# Mutating a helical minibinder against a NUDIX hydrolase

The target was a NUDIX hydrolase from Dactylosporangium, or possibly one domain of it.

Target sequence: MEHLAVGAVVRRGKDVLLVGDGDALPGGAVEDGTPLLAKVAREAGYAGVTAERLLWVARYRAAGDDYAMLGFEVTGVGAHDGSGEWVHLTEAVERLGRMWFAPIREPAVAYLTGRARVATLWTWTELDGAPATVPGVRPA

Starting sequence of the 75-residue minibinder: MNIFDLFENFDNKEILEEFYEELDEMMEIYSKKILKILNTGDDDDISFKKIKEVVKKIFIFIYYLLIYYIFFKKK

The two are predicted to dock like this:
Amino acid sequence: MEHLAVGAVVRRGKDVLLVGDGDALPGGAVEDGTPLLAKVAREAGYAGVTAERLLWVARYRAAGDDYAMLGFEVTGVGAHDGSGEWVHLTEAVERLGRMWFAPIREPAVAYLTGRARVATLWTWTELDGAPATVPGVRPA
Amino acid sequence: MNIFDLFENFDNKEILEEFYEELDEMMEIYSKKILKILNTGDDDDISFKKIKEVVKKIFIFIYYLLIYYIFFKKK
């Protein structure tokens, strides 16, 4: 497992927080030694965060690279700084569904639409000569 | 085709259901461990390494679980 990335689902009523011009979850690639929750807090516009639930674990293996992507339900500590965009759940699903990278897109959309429960497991593997991407998820 | 794909093409629905029930139970345990590491926050650098090790264990566990269900539970 060479690489770690995270995504955070931060809710406020019926809204979900999106960042990156309103089309991404807070988070991103995590470098070795990086404080994971501090990175999430900064990306989500909070002084700190609490991870409430593990939503998914996705593994992507391609061309000698091995990535782990984790999704968390996150609660912000203190006041939100006004960054990002609070987007109604239905619109958030549509925006995230346009993401080109399936290992980030599919777990998030499945969770937010109720097709998947929490703590789901996903795998994508790209084989030599042809991509072979098959999620190993069992919907709730 | 990876080993998950091979297993999911089995005709034995009962074996698939047993596999996913055990996977669900173990994922509940692993999710609690990950959350404890993140939220107790003894050292964020150590937490990063611990999270990666738990994720590795998840995928090792699944590999052994698949072998068990393919070779020892299949009828």
């Amino acid at each position: 497992m060479e690489h770690l990335a995270v995504g955070a689902v931060v809710r406020r009523g019926k809204d979900v927080l999106l960042v990156g011009d309103g089309d991404a979850l807070p988070g991103g690639a995590v470098e070795d030694g990086t404080p994971l929750l501090a990175k999430v807090a900064r990306e989500a516009g909070y002084a700190g965060v609490t991870a409430e639930r593990l939503l998914w674990v996705a593994r992507y293996r391609a061309a000698g690279d091995d990535y782990a992507m984790l999704g968390f339900e996150v609660t912000g500590v203190g006041a939100h700084d006004g960054s990002g965009e609070w987007v109604h759940l239905t619109e958030a699903v549509e925006r995230l569904g346009r993401m080109w990278f399936a290992p980030i897109r599919e777990p998030a959309v499945a969770y937010l639409t109720g097709r998947a429960r929490v703590a789901t497991l996903w795998t994508w593997t790209e084989l030599d000569g042809a991509p072979a991407t098959v999620p190993g998820v069992r919907p709730a | 085709m990876n080993i998950f794909d091979l297993f999911e093409n089995f005709d034995n629905k009962e074996i698939l259901e047993e596999f996913y029930e055990e996977l669900d139970e173990m994922m509940e345990i692993y999710s609690k461990k990950i959350l404890k590491i993140l939220n107790t926050g003894d050292d964020d650098d150590i937490s990063f390494k611990k999270i990666k090790e738990v994720v590795k264990k998840i995928f090792i566990f699944i590999y052994y679980l698949l072998i068990y269900y393919i070779f020892f539970k299949k009828k």

The site centred on target strands bearing Leu4, Leu54, Val57, Leu70, Phe72 and Leu121. Around them lay the target's N-terminus, the Val30–Pro35 loop, helical Leu36 and Leu37, and Arg117 and Arg138. The binder's second and third helices made most contacts.

All structures and outcomes were computed, with predicted models judged at the interface, and none was measured. Mutations always refer to the binder. Each set was applied to the working design, initially the starting sequence, and carried forward only where stated.

## Design 1: S31A, D45L, K52E

Ser31 lay against the target's Leu54 and Asp45 against its Gly33, while Lys52 formed a salt bridge with its Asp32. The mutations were predicted to be tolerated, without gain. Ala31 and Leu45 kept those neighbours, and Glu52 touched target Met1 instead, suggesting that the salt bridge was dispensable.

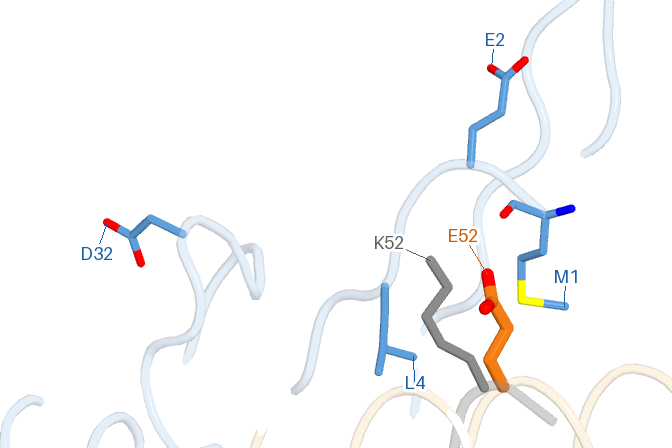
K52E near target Met1, Glu2, Leu4 and Asp32, with the old side chain gray, the new one orange and target residues blue. Each close-up shows one of several predicted models, with close polar atoms joined by dashes; some don't hold up in repeat predictions, and the text doesn't count them.

## Design 2: F4R, E8D, I51Y

Phe4 rested on the target's Thr123, Ile51 grazed its Leu4 and Leu70, and Glu8 had no lasting partner. This design underperformed in silico. Arg4 and Asp8 made no persistent contact, while Tyr51 met target Leu4 and Leu36. Losing Phe4's packing or crowding position 51 may have been responsible.

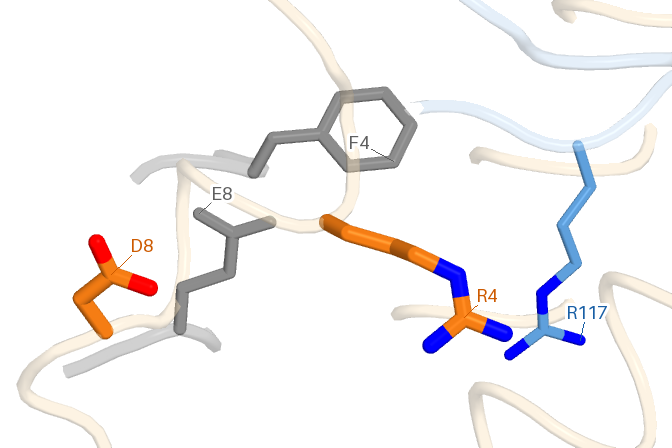
F4R and E8D with target Arg117, the old binder overlaid on the new pose.

## Design 3: S31N, I34F, K52P

Ser31, Ile34 and Lys52 contacted the target's Leu54, Phe72 and Asp32, respectively. Predicted binding was essentially unchanged. Asn31 hydrogen-bonded to the target's Leu54 backbone, Phe34 spanned Leu54 and Phe72, and Pro52 touched Glu2. Contacts lost along helix 3, where proline is an awkward fit, perhaps offset the additions.

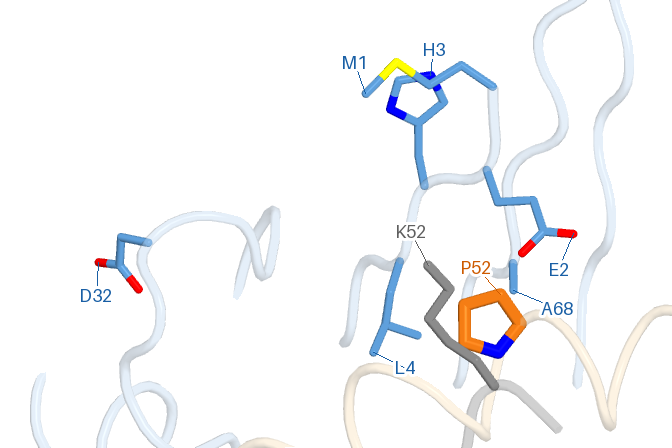
K52P near target Met1, Glu2, Leu4 and Asp32.

## Design 4: Y20R, S31K, K52V

Tyr20 leaned on the target's Arg138, Ser31 on its Leu54, and Lys52 paired with its Asp32. The result was a poorer predicted binder, seated differently. Arg20 only brushed target Arg117, Lys31 reached Leu54 and Ala119, and Val52 met Glu2. Positive charge near the target's arginines, or a long lysine at close quarters, plausibly hurt.

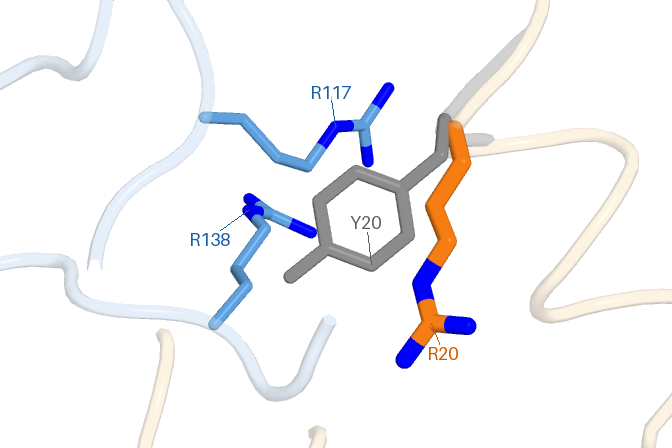
Y20R near target Arg117 and Arg138, the old binder overlaid on the new pose.

## Design 5: S31A, I51V, K52L

Ser31 adjoined the target's Leu54, Ile51 skimmed its Leu4 and Leu70, and Lys52 bridged to its Asp32. This combination was expected to be a stronger binder and became the working design. Ala31 and Val51 kept much the same contacts, while Leu52 lay across target Met1, Glu2 and Leu4. Compact nonpolar side chains may have suited this largely hydrophobic surface, although no mutation could be credited alone.

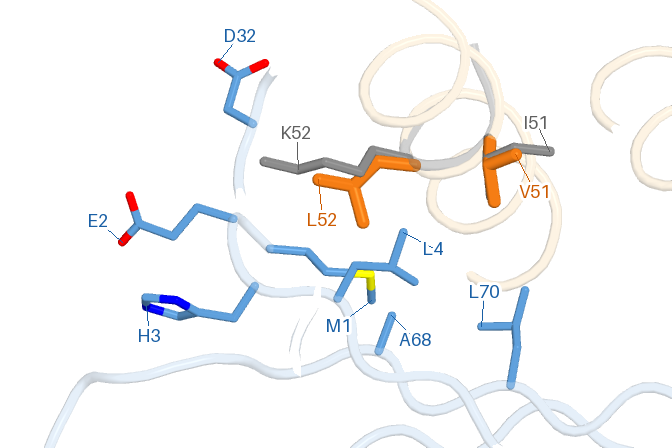
K52L and I51V near target Met1, Glu2, Leu4 and Leu70.

## Design 6: L38F, F48V, F59Y

Leu38 sat against the target's Leu36, Leu37 and Phe72, Phe48 against its Leu4 and Val30–Asp32, and Phe59 against its Met1, Val57, Arg59 and Leu121. The design performed comparably in silico. Phe38 additionally reached target Val40 and Ala51, and Tyr59 hydrogen-bonded to the backbone of Val57, Arg59 and Trp122. Val48 withdrew from the target's loop, possibly cancelling those gains.

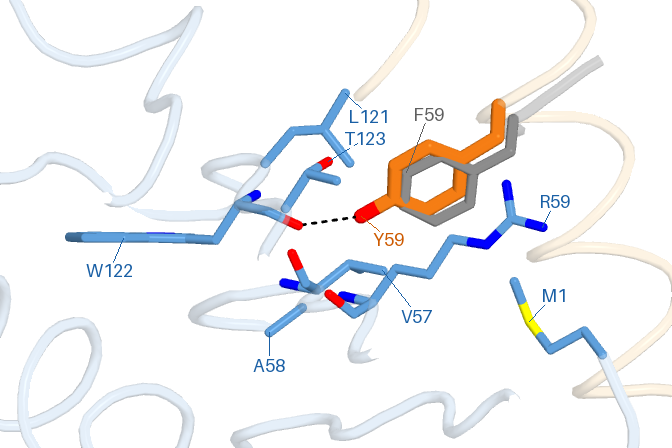
F59Y near target Val57, Arg59, Leu121 and Trp122.

## Design 7: D24L, L35M, V55E

Asp24 formed salt bridges with the target's Arg117 and Arg138, Leu35 covered its Ala51–Arg53 and Phe72, and Val55 touched its Met1, Val57 and Leu70. These mutations were predicted to be severely damaging, and the binder moved. Leu24 lost the salt bridges, Met35 added target Leu54, and Glu55 left its former partners to pair with target Arg59. Putting a carboxylate at a hydrophobic patch was a likely cost, perhaps compounded by the other mutations.

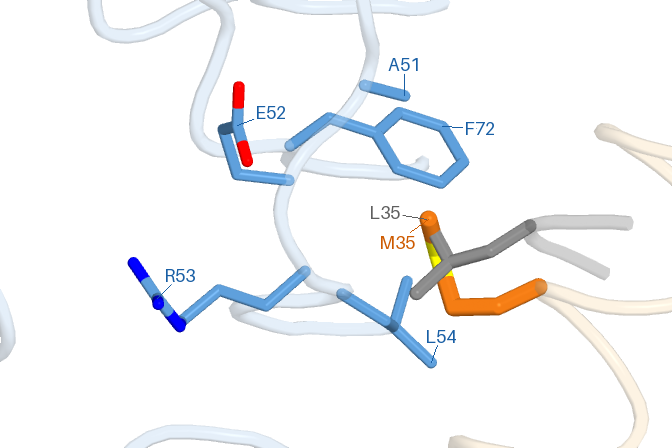
L35M near target Ala51, Glu52, Arg53, Leu54 and Phe72.

## Design 8: F4V, N39H, F48Y

Phe4 touched the target's Val134, Asn39 hydrogen-bonded to its Ala51 backbone, and Phe48 lay on its Leu4 and Val30–Asp32. This design outperformed the working design in silico and replaced it. Val4 settled against target Pro135 and Pro139, His39 kept the hydrogen bond, and Tyr48 extended to Gly33 and Leu36. Binder Glu17 also gained a salt bridge with target Arg138. The benefit may have been spread over several adjustments.

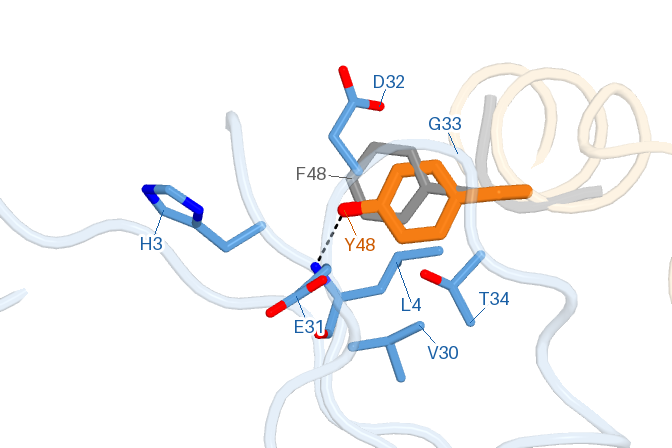
F48Y near target Leu4, Val30, Asp32 and Gly33.

## Design 9: I3L, D44Y, V55M

Ile3 shared a backbone hydrogen bond with the target's Thr133 and touched its Val134. Asp44 grazed target Pro35, and Val55 contacted Met1 and Leu70. The design was expected to be a much weaker binder. Leu3 lost the hydrogen bond, although Tyr44 engaged the target's Val30 loop and Met55 added Val57 and Ala68. As in design 7, a large drop accompanied replacement of Val55, suggesting a preference for a compact side chain there, but the loss at position 3 could also have mattered.

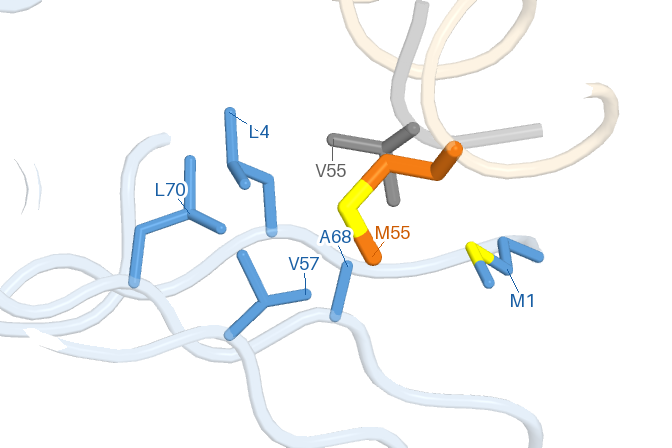
V55M near target Met1, Val57, Ala68 and Leu70.

## Design 10: N12D, D24N, L52K

Asn12 had no regular partner, Asp24 paired with the target's Arg117 and Arg138, and Leu52 touched its Met1 and Leu4. Predicted binding barely changed. Asp12 stayed free and Asn24 gave up the salt bridges. Lys52 kept leucine's contacts, probably through its aliphatic stem, and added a possibly compensating hydrogen bond to the target's Glu2 backbone.

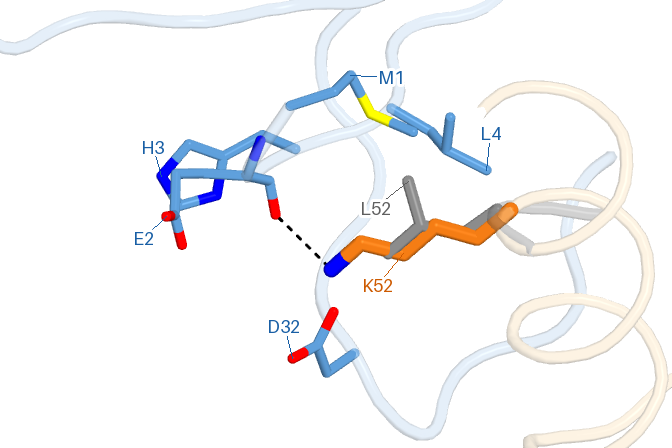
L52K near target Met1, Glu2, Leu4 and Asp32.

## Design 11: E21L, L38F, F59Y

Glu21 brushed the target's Arg138, Leu38 contacted its Leu36, Leu37 and Phe72, and Phe59 its Met1, Arg59, Leu121 and Thr123. This was a poorer predicted binder. Leu21 and Phe38 gained no partners. Tyr59 bonded to the target's Arg59 and Trp122 backbone but left Met1 and Thr123, and binder Leu23 and Met27 lost contacts. Since L38F and F59Y were tolerated in design 6, either E21L or the different background may explain the decline.

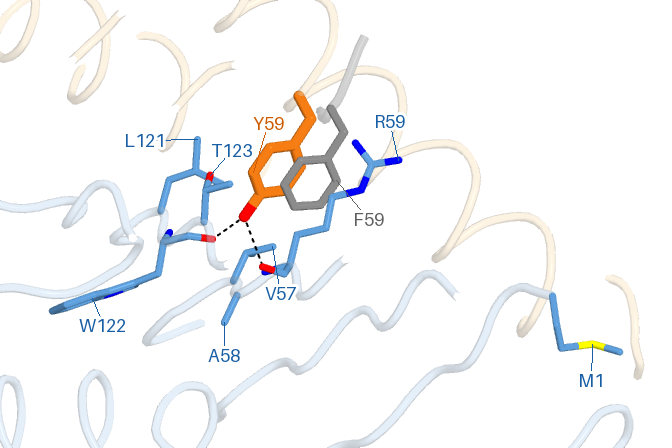
F59Y beside target Val57, Arg59, Trp122 and Thr123.

## Design 12: E17L, Y48F, F59V

Glu17 paired with the target's Arg138, Tyr48 spanned its Leu4, Leu36 and Val30 loop, and Phe59 its Met1, Arg59, Leu121 and Thr123. The set was predicted to be neutral. Leu17 lost the salt bridge, Phe48 retained Leu4 and much of the loop, and Val59 touched only target Arg59. New polar contacts, including binder Lys56 with target Glu2, may have compensated.

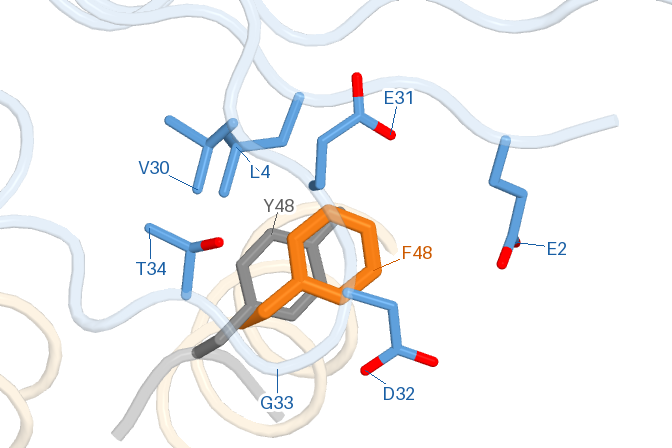
Y48F near target Leu4, Val30, Glu31 and Asp32.

## Design 13: V4M, Y20E, Y48L

Val4 touched the target's Pro135 and Pro139, Tyr20 its Pro135 backbone and Arg138, and Tyr48 its Leu4, Leu36 and Val30 loop. In silico, the design matched the working design. Met4 disengaged, Glu20 paired with target Arg117, and Leu48 retained Leu4, Val30 and Asp32. The binder's N-terminus formed backbone hydrogen bonds with target Leu121 and Thr123, perhaps balancing the losses.

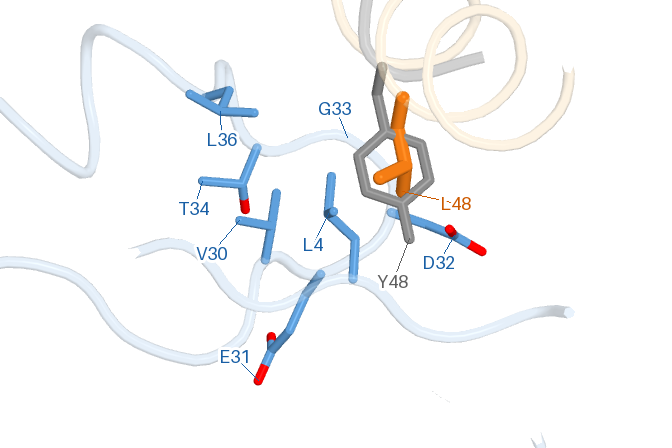
Y48L near target Leu4, Val30, Asp32 and Leu36.

## Design 14: D5E, K13E, L52K

Asp5 and Lys13 lacked consistent partners, while Leu52 touched the target's Met1 and Leu4. All three mutations together were predicted to be tolerated. Neither glutamate engaged the target, and Lys52 again bonded to its Glu2 backbone. This near-isolated interface change suggested that leucine was not essential at position 52.

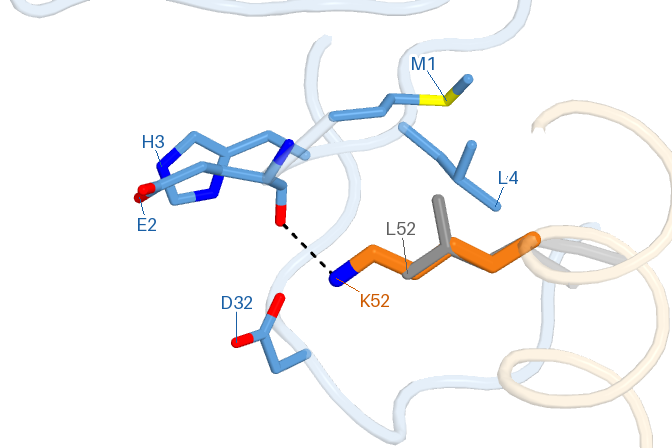
L52K beside target Met1, Glu2 and Leu4.

## Design 15: N2D, D24N, L52K

Asn2 skimmed the target's Pro131–Thr133 and Pro135, Asp24 bridged its Arg117 and Arg138, and Leu52 met its Met1 and Leu4. Expected binding stayed level. Asp2 found a salt bridge with target Arg61, Asn24 merely touched Arg117, and Lys52 behaved as before. Asp24's charge again appeared replaceable.

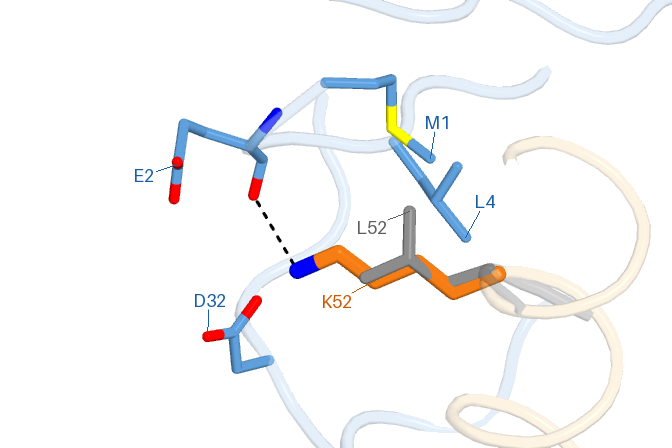
L52K with target Met1, Glu2, Leu4 and Asp32.

## Design 16: D45N, S47A, I58L

Asp45 rested on the target's Gly33 and Ile58 on its Leu121, while Ser47 had no stable partner. The combination was predicted to be damaging. Asn45 added a hydrogen bond to the target's Gly33 backbone, Ala47 stayed free, and Leu58 kept Leu121. Binder Glu17 lost its salt bridge, but that had been tolerated elsewhere, so the contacts left the decline unexplained.

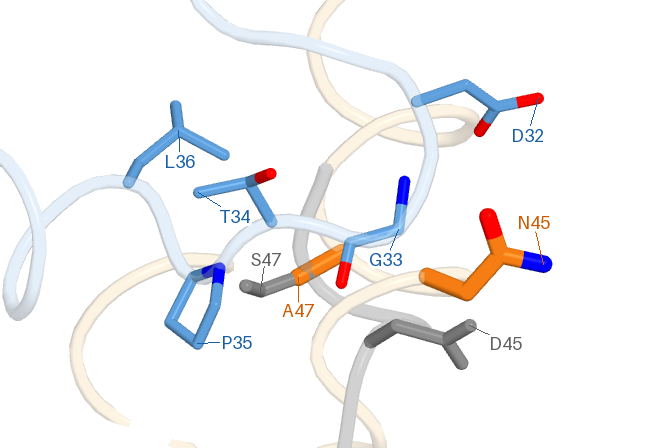
D45N and S47A near target Asp32, Gly33 and Pro35.

## Design 17: L16K, Y20F, L52K

Leu16 grazed the target's Pro139, Tyr20 contacted its Arg138 and hydrogen-bonded to its Pro135 backbone, and Leu52 touched its Met1 and Leu4. The design was neither a better nor a poorer predicted binder. Lys16 disengaged, Lys52 regained the Glu2 bond, and Phe20 lay on target Val137 and Arg138, suggesting that the tyrosine hydroxyl was optional.

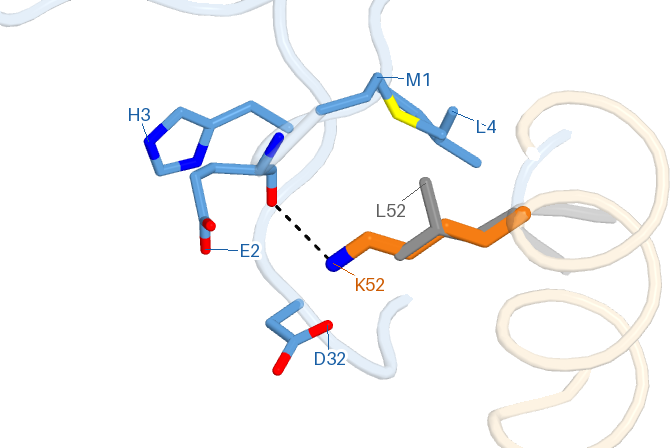
L52K alongside target Met1, Glu2, His3 and Leu4.

## Design 18: S47A, L52I, I62R

Ser47 made no sustained contact, Leu52 touched the target's Met1 and Leu4, and Ile62 its Leu121. These mutations were tolerated in silico, without improvement. Ile52 kept only Leu4, while Arg62 retained Leu121 and hydrogen-bonded to target Thr123. Ala47 remained free, and its apparent harmlessness here pointed towards D45N or I58L in design 16.

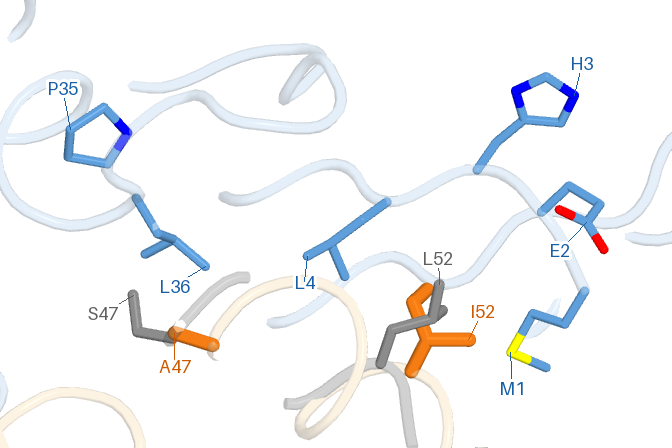
L52I and S47A near target Met1, Leu4, Pro35 and Leu36.

## What the predictions favored

Design 8 was the best overall, a better predicted binder than the start, with a confidently modelled interface. It carried F4V, S31A, N39H, F48Y, I51V and K52L.

Final sequence: MNIVDLFENFDNKEILEEFYEELDEMMEIYAKKILKILHTGDDDDISYKKVLEVVKKIFIFIYYLLIYYIFFKKK

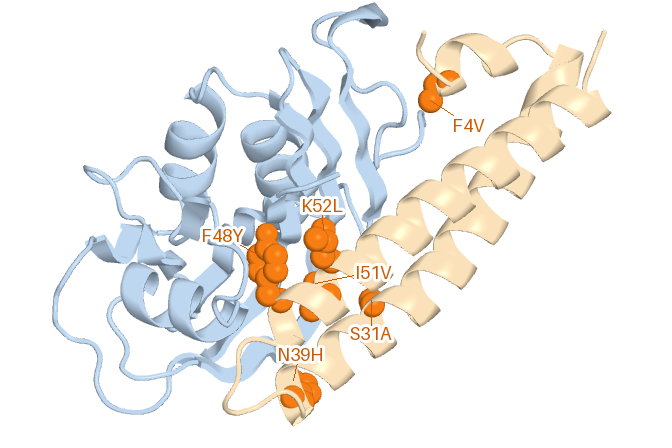
The final complex, target pale blue and binder pale orange, with side chains that differ from the start as orange spheres.

The predictions favored a broad hydrophobic face. Binder Ala31, Ile34, Leu35 and Leu38 covered the target's Leu54, Phe72, Leu36 and Leu37, while binder Leu23, Met27, Ile58, Phe59 and Ile62 surrounded target Leu121. Valines suited positions 51 and 55, and position 48 accepted aromatic or aliphatic side chains against target Leu4.

At the rim, the favored design used Ile3 and His39 to hydrogen-bond to the target's backbone, and Glu17, Tyr20 and Asp24 to meet its arginines. Individual salt bridges seemed replaceable, and position 52 was permissive.

Because mutations came in groups, the warnings remain inferences. The predictions argued most strongly against long or charged side chains at position 55, with I3L and D24L also suspect, and less strongly against positive charge at positions 4, 20 and 31 or bulk at 51. Extra contacts alone did not ensure a better predicted binder.